# Editing a minibinder against a Peronosporaceae polyprotein

The binder covers a mostly helical surface of a Peronosporaceae polyprotein, where nonpolar side chains lie among polar and charged ones. The target sequence may be just one domain of that protein.

Target: MTPRLHEFKMDAGTAMAKHLNAFDELVVGIQKLGEPVDEARQLVVLLNSLPAEYELISSIIENAKDITLTEVKEKLLKECERL

Starting binder, 94 residues: LERLLREVRRAAREFDPDRGEEYYDDAAELAEEAEAAGMTRAEIAHRIRRRIRAMRILGRSSPRPPSPRDRSLVRSLRASFRRAIRRARRRRAQ

Here is the predicted structure of the unmutated complex.
């Protein structure tokens, strides 16, 4: 079981860039243990890690066609600046 | 909540076609437990939406049937919802 992945949450007051780096480190660490984490699983975990103020942008991202994880991260960084 | 539960059924059929009704029945049962525990409709809706989101994203990108890892991720969201219900139940008891 990979208990840290689904429990990964953004701490209050954490910069989005720091949160995204922590997410990337978590994913790399899990993959080094031999468990592949595909882009879809990464997207689910990342969006579900965000606090309530990101719910609207998370819903937009969920419904976007063919959005890449790179584009998602760019949108989240921009949304953090707006907030 | 009735509309969201229908969305669970639709997302579950895409994600795990053989178990679509199972996911619907489970979500309906959890929603009843959450209301009895005193969770707000907004909190319940957010928990159900997180499960719908996971099933939609995983369902469109995974071969069928879903991998054990994909099922485990969806199951972990159920466990998280049950923990929230237990916390709400404790708050009511105090």
């Amino acid at each position: 079981m990979t208990p840290r992945l689904h429990e990964f949450k953004m701490d209050a007051g954490t910069a989005m860039a720091k949160h995204l780096n922590a997410f990337d480190e978590l994913v790399v660490g899990i993959q080094k243990l031999g468990e592949p984490v595909d882009e879809a699983r990464q997207l689910v975990v990342l969006l579900n890690s965000l606090p309530a103020e990101y719910e609207l942008i998370s819903s937009i991202i969920e419904n976007a066609k063919d959005i890449t994880l790179t584009e998602v991260k760019e949108k989240l960084l921009k949304e953090c600046e707006r907030l | 909540l009735e509309r969201l539960l229908r969305e669970v059924r639709r997302a579950a059929r895409e994600f795990d076609p053989d178990r679509g009704e199972e996911y619907y029945d489970d979500a309906a049962e959890l929603a009843e437990e959450a209301e009895a525990a005193g969770m707000t409709r907004a909190e319940i809706a957010h928990r159900i939406r997180r499960r719908i989101r996971a099933m939609r994203i995983l369902g469109r990108s995974s071969p069928r049937p879903p991998s054990p890892r994909d099922r485990s991720l969806v199951r972990s969201l159920r466990a998280s919802f049950r923990r929230a219900i237990r916390r709400a139940r404790r708050r009511r008891a105090q």

All structures and outcomes here come from computational prediction of the interface, not from measurement. Each trial edits the best binder so far, called the template, and is compared with it.

## Ala54Leu and Leu58Tyr

How does predicted affinity change with leucine in place of Ala54 and tyrosine in place of Leu58? It falls sharply, and no reliable pose emerges. In the template, both helix 3 residues touch target Val44, and Leu58 also meets target Ala40 and Arg41. Larger side chains may crowd this patch, though neither edit is tested alone.

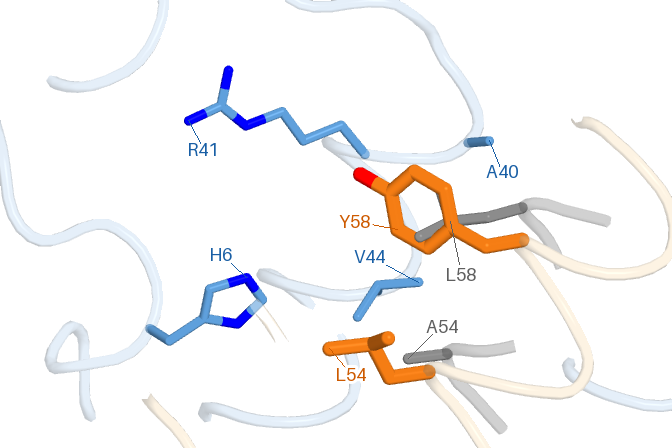
Leucine at 54 and tyrosine at 58 near target Ala40, Arg41 and Val44, with old side chains gray, new ones orange and target residues blue. In every panel, a dashed line is a polar contact in that particular model; the discussion ignores those that don't recur across predictions.

## Ile57Arg and Arg60Asn

How would the binder fare with arginine in place of Ile57 and asparagine in place of Arg60? Likely far worse, with its placement uncertain. On helix 3, Ile57 rests against target Ala40, Leu43 and Val44, while Arg60 hydrogen-bonds to the backbone of target Glu62. Burying a charge, shortening a donor, or both could be responsible.

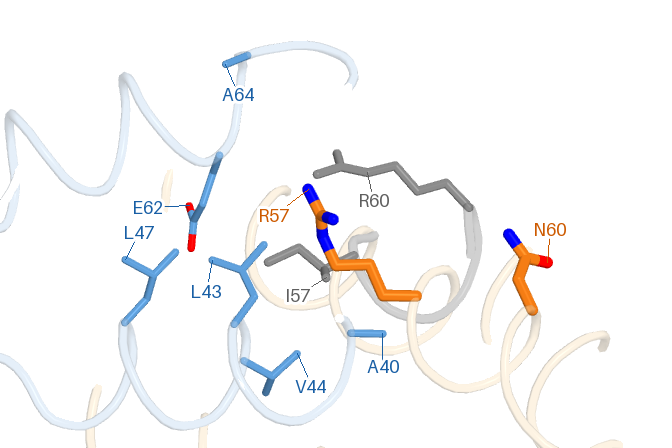
Arginine at 57 and asparagine at 60, with target Ala40, Leu43, Val44 and Glu62.

## Arg50Lys and Ser76Gly

What do lysine in place of Arg50 and glycine in place of Ser76 do to predicted affinity? They raise it, and both join the template. Lys50, on helix 3, keeps arginine's contacts with target Asn48 and adds a hydrogen bond from its own backbone, despite approaching target Lys9's like charge. On helix 4, serine's packing against target His6 gives way to a glycine backbone hydrogen bond. Binder Leu73 also gains target His6 and Val45, and binder Arg83 pairs with target Glu7. This trial cannot apportion the credit.

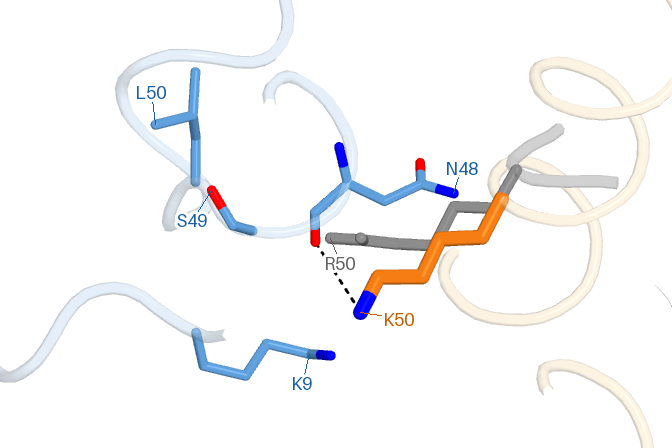
Lysine at 50, with target Lys9, Asn48 and Leu50.

## Leu58Glu and Asp70Glu

Does a variant with glutamate in place of both Leu58 and Asp70 gain or lose predicted affinity? It loses heavily and finds no dependable pose. Leu58's nonpolar cover for target Ala40 and Val44 becomes a charge, while position 70, on helix 4, stays negative near target Asp38. Either edit could contribute.

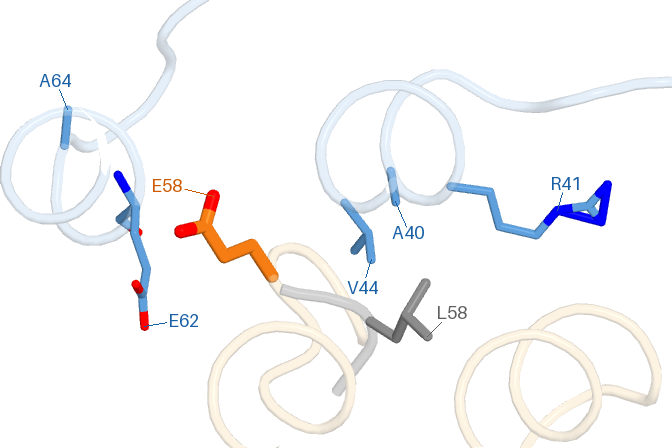
Glutamate at 58, laid onto the earlier pose, with target Ala40, Arg41 and Val44.

## Ser80Asn

Should I prioritize asparagine in place of Ser80? Yes: predicted binding rises, and the edit is carried forward. Serine, on helix 4, only grazes target His6. Asparagine hydrogen-bonds to that residue's backbone, probably because its amide reaches farther.

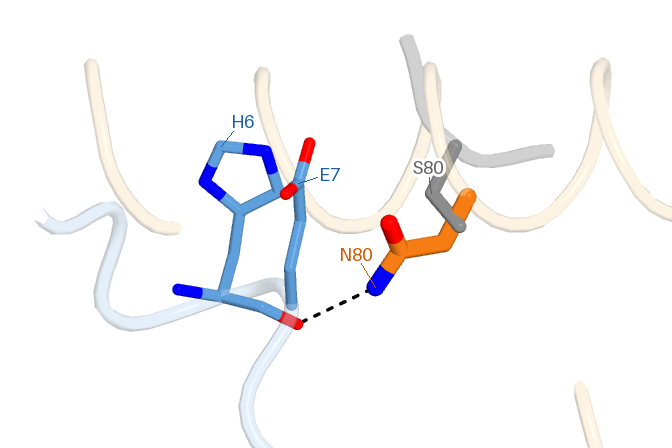
Asparagine at 80, with target His6 and Glu7.

## Asp70Asn

Is asparagine in place of Asp70 enhancing, neutral or detrimental? Neutral, by prediction, so the template keeps aspartate. The amide removes the like charge near target Asp38 but only brushes target Arg41. That repulsion apparently costs little.

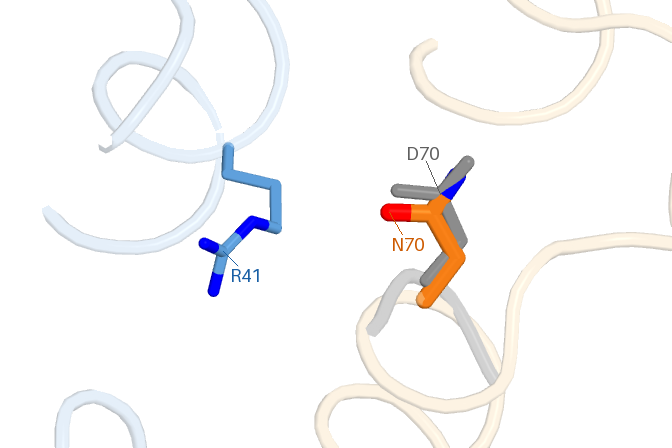
Asparagine at 70, with target Arg41.

## Asn80Gln and Ala93Phe

What change in predicted affinity follows from glutamine in place of Asn80 and phenylalanine in place of Ala93? It falls. Glutamine keeps the hydrogen bond to target His6 and adds packing there, while position 93, late in helix 4, makes no lasting target contact either way. The contacts do not explain the decline.

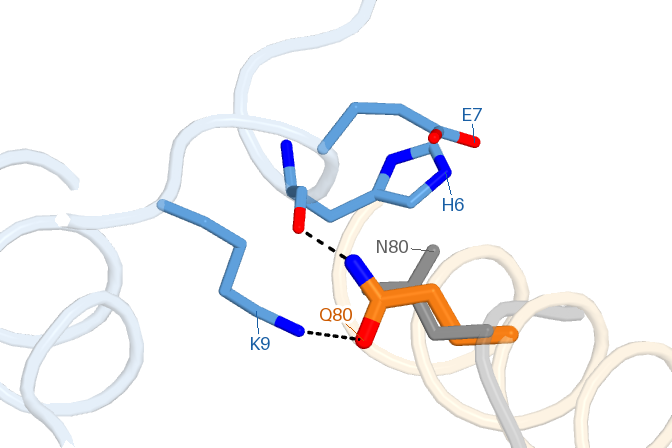
Glutamine at 80, with target His6, Glu7 and Lys9.

## Leu77Lys

Were the binder to carry lysine in place of Leu77, how would it fare? Likely far worse. Leucine, on helix 4, lightly touches target His6 and Asn48; lysine skims target His6 and Glu7. Although other contacts form, binder Lys50 and Arg53 each give up hydrogen bonding to target Asn48, as does binder Arg56 to target Asn63. A charge here may unsettle the neighboring helix.

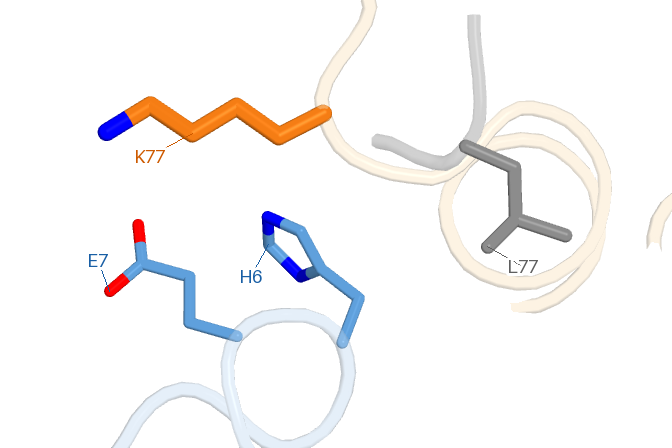
Lysine at 77 with target His6 and Glu7, the old binder laid onto the new pose.

## Arg56Asn

What does asparagine in place of Arg56 do to predicted affinity? It lowers it greatly. This helix 3 arginine forms a salt bridge with target Glu62 and hydrogen-bonds to target Asn63. Asparagine manages only a hydrogen bond to Glu62, and binder Ile57 loses contact with that residue. Both charge and length seem useful here.

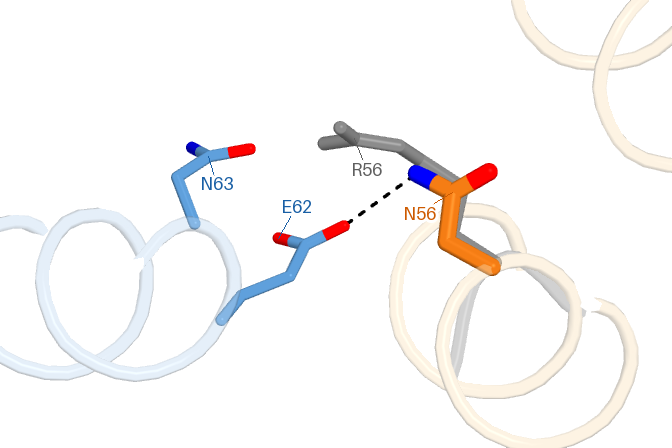
Asparagine at 56, with target Glu62 and Asn63.

## Lys50Ile

With isoleucine in place of Lys50, is affinity gained or lost? A great deal is predicted to be lost. Isoleucine still leans on target Asn48, but lysine's hydrogen bonds to it vanish, along with that of binder Arg53. Packing alone appears insufficient.

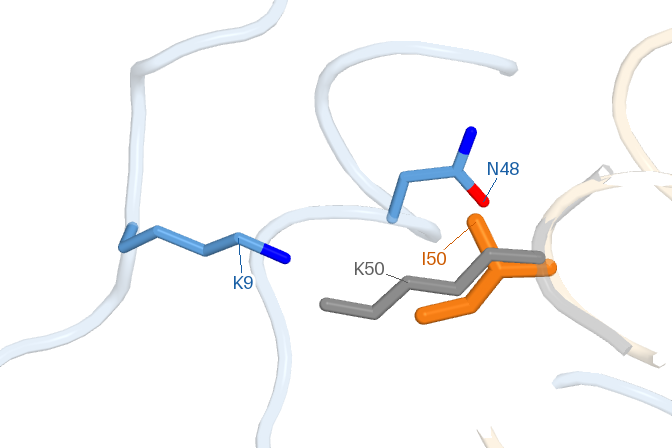
Isoleucine at 50, with target Lys9 and Asn48.

## Arg53Asn and Leu77Tyr

Is a binder with asparagine in place of Arg53 and tyrosine in place of Leu77 worth prioritizing? No: predicted binding drops steeply. Arg53, on helix 3, forms salt bridges with target Glu55 and Glu62 and contacts target Leu47 and Asn48; asparagine reaches only Glu62. Tyrosine nestles against target Val44 and Asn48, hydrogen-bonding to Val44's backbone, but the pose shifts and binder Lys50 leaves Asn48. The lost salt bridges are a plausible cause, though the edits are not separated.

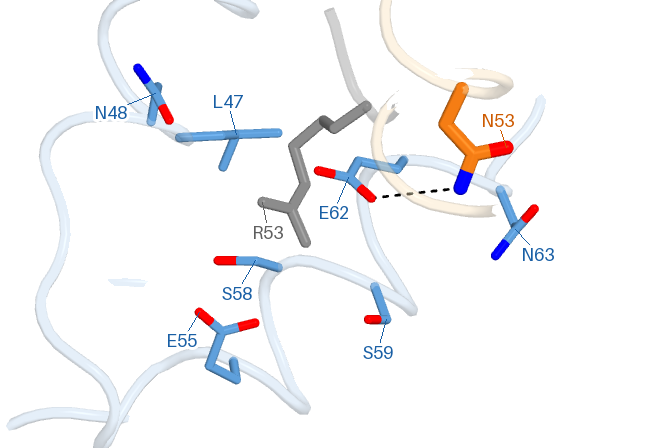
Asparagine at 53, with target Leu47, Asn48, Glu55 and Glu62.

## Lys50Arg and Gln94Arg

How would you classify arginine in place of both Lys50 and Gln94? As neutral for predicted affinity, leaving the template unchanged. Arg50 bonds to the backbone of target Asn48 and Leu50 and pairs with target Glu55, while binder Arg53 trades target Asn48 for Ser58 and Ser59. The binder's terminal residue, 94, has no steady target contact before or after. Position 50 seems to accept either long, positive side chain.

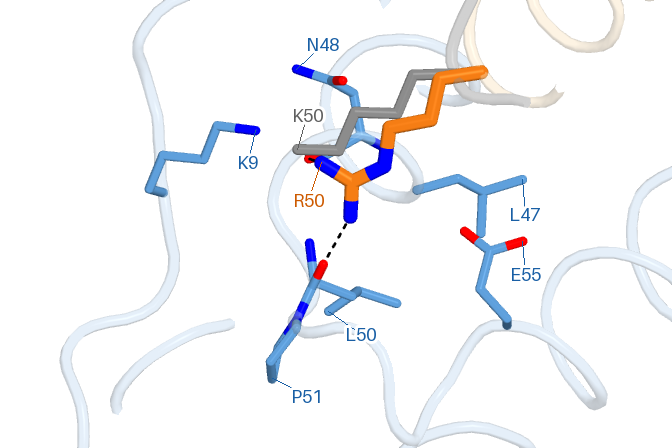
Arginine at 50, with target Asn48, Leu50 and Glu55.

## Arg60Glu

How does predicted affinity respond to glutamate in place of Arg60? It falls sharply. Glutamate cannot donate arginine's hydrogen bond to the backbone of target Glu62 and finds no steady partner. Binder Lys50 and Arg53 also lose hydrogen bonding to target Asn48, suggesting that this anchor steadies much of helix 3.

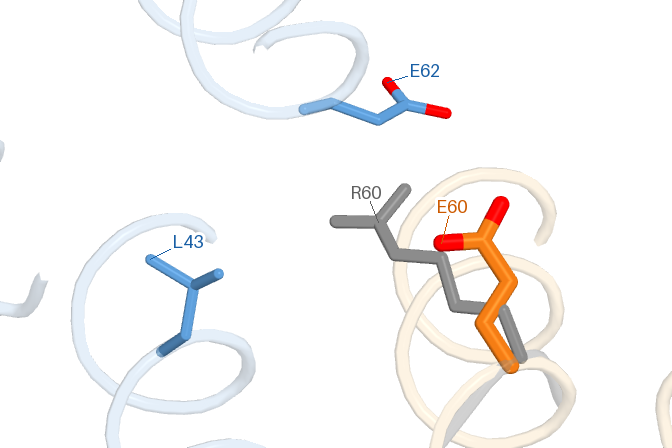
Glutamate at 60, with target Leu43 and Glu62.

## Gly76Leu

How would leucine in place of Gly76 compare with the template? Likely far worse. Glycine now just brushes target His6. Leucine presses against it, but binder Leu73 loses His6 and binder Leu58 loses target Arg41. The added bulk may hold the binder away.

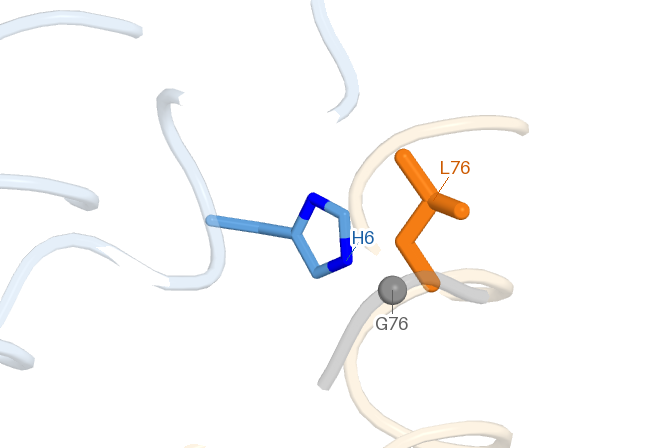
Leucine at 76, with target His6.

## Gly76Ser

What does serine in place of Gly76 do to affinity? The prediction drops greatly. Serine makes fuller contact with target His6 than glycine does, while binder Ile57 loses target Glu62. Even a small side chain seems unwelcome, which suggests that glycine drove the earlier gain with Lys50.

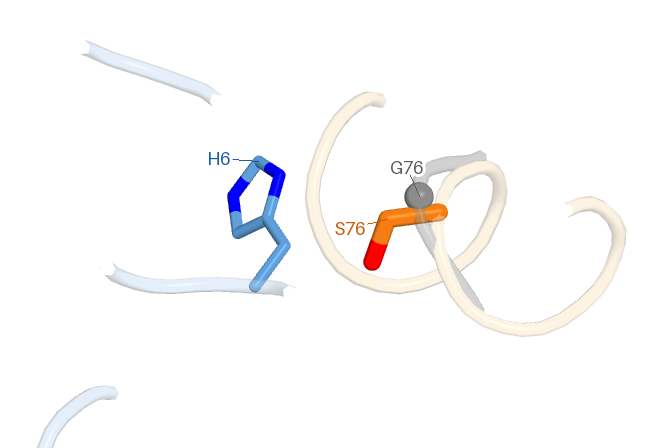
Serine at 76, with target His6.

## Leu77Phe

Does phenylalanine in place of Leu77 gain or lose predicted affinity? It gains, and becomes part of the template. Where leucine only grazes target His6 and Asn48, the ring settles against both and against target Val44. Binder Ala54 loses its contact with Val44, but the broad, uncharged ring probably fills this space better.

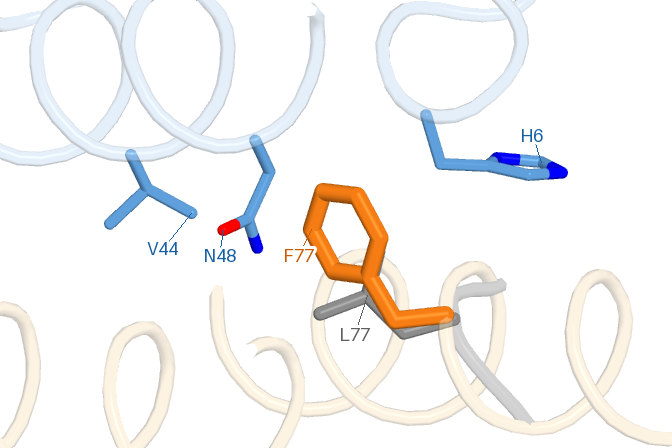
Phenylalanine at 77, with target His6, Val44 and Asn48.

## Arg60Val

Should I prioritize valine in place of Arg60? No: predicted binding falls steeply, and the binder cannot be placed with confidence. Valine's short side chain offers no hydrogen bond to the backbone of target Glu62. Like glutamate, it points to a need for a donor here.

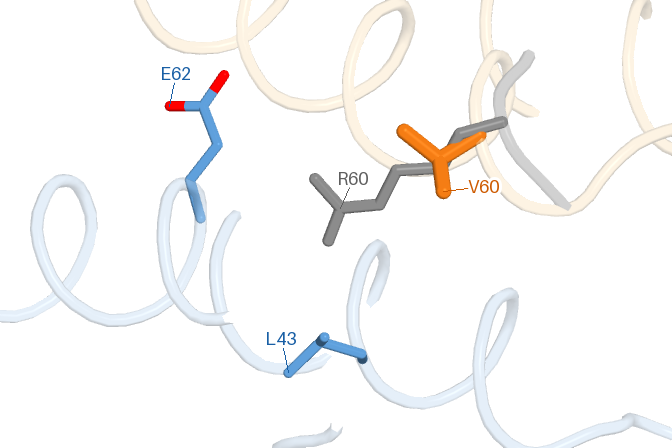
Valine at 60, with target Leu43 and Glu62.

## Arg53Asp

Is aspartate in place of Arg53 enhancing, neutral or detrimental? Strongly detrimental in the prediction, which yields no trustworthy pose. A short, negative side chain replaces the salt-bridge partner of target Glu55 and Glu62, and would probably repel them.

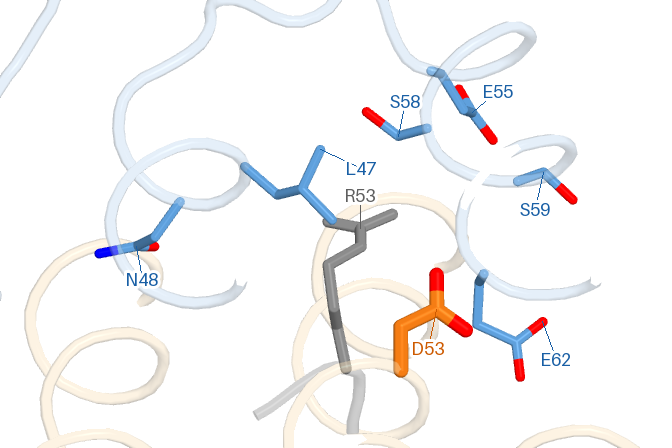
Aspartate at 53, with target Leu47, Asn48, Glu55 and Glu62.

## Arg53Tyr

What happens to predicted affinity with tyrosine in place of Arg53? It falls sharply, leaving the pose unresolved. Tyrosine has bulk and can hydrogen-bond, but cannot form arginine's salt bridges with target Glu55 and Glu62. Every replacement tried here lacks positive charge, the likeliest shared problem.

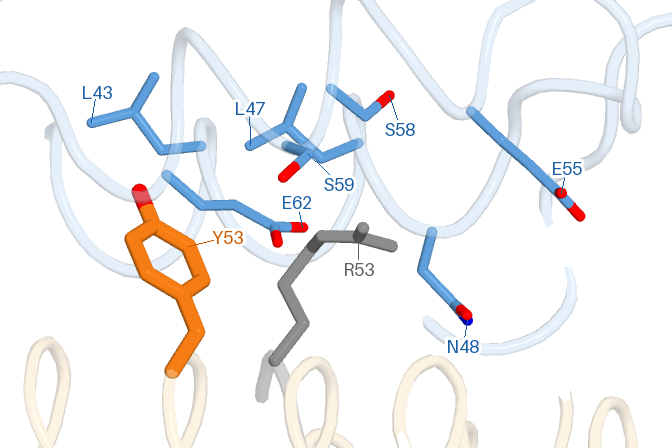
Tyrosine at 53, with target Leu47, Asn48, Glu55 and Glu62.

## What this target wants

The best design carries Lys50, Gly76, Phe77 and Asn80. It is predicted to bind far better than the starting binder, with a confidently modelled interface.

Final binder: LERLLREVRRAAREFDPDRGEEYYDDAAELAEEAEAAGMTRAEIAHRIRKRIRAMRILGRSSPRPPSPRDRSLVRGFRANFRRAIRRARRRRAQ

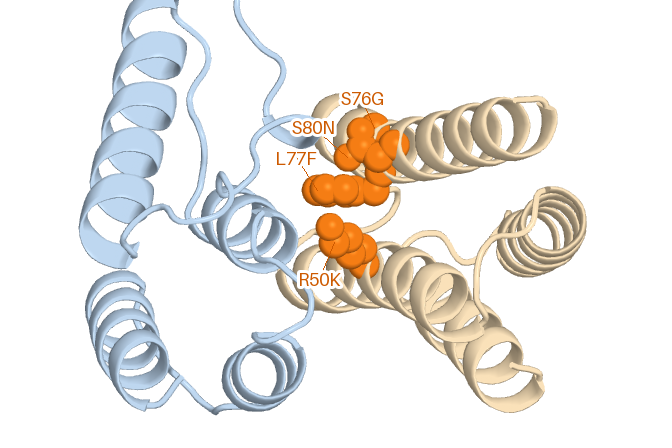
The final complex, with the target pale blue, the binder pale orange and side chains that differ from the start as orange spheres.

On binder helix 3, the predictions favor long, positive side chains: Arg53 for target Glu55 and Glu62, Arg56 for target Glu62 and Asn63, Arg60 for the backbone of target Glu62, and lysine or arginine at 50 for target Asn48. Binder Ile57 and Leu58 cover the nonpolar patch around target Ala40 and Val44, although they are changed only alongside other edits.

On helix 4, the predictions favor glycine at 76 beside target His6, phenylalanine at 77 against target His6, Val44 and Asn48, and asparagine at 80 for the backbone of His6. Binder Leu73 and Arg83, never edited, add packing and a salt bridge, while position 70 tolerates aspartate or asparagine.

The predictions argue against removing the positive charges at binder positions 50, 53, 56 and 60, adding a side chain at 76, or placing lysine at 77. More tentatively, they discourage charge at 57 or 58 and extra bulk at 54 and 58.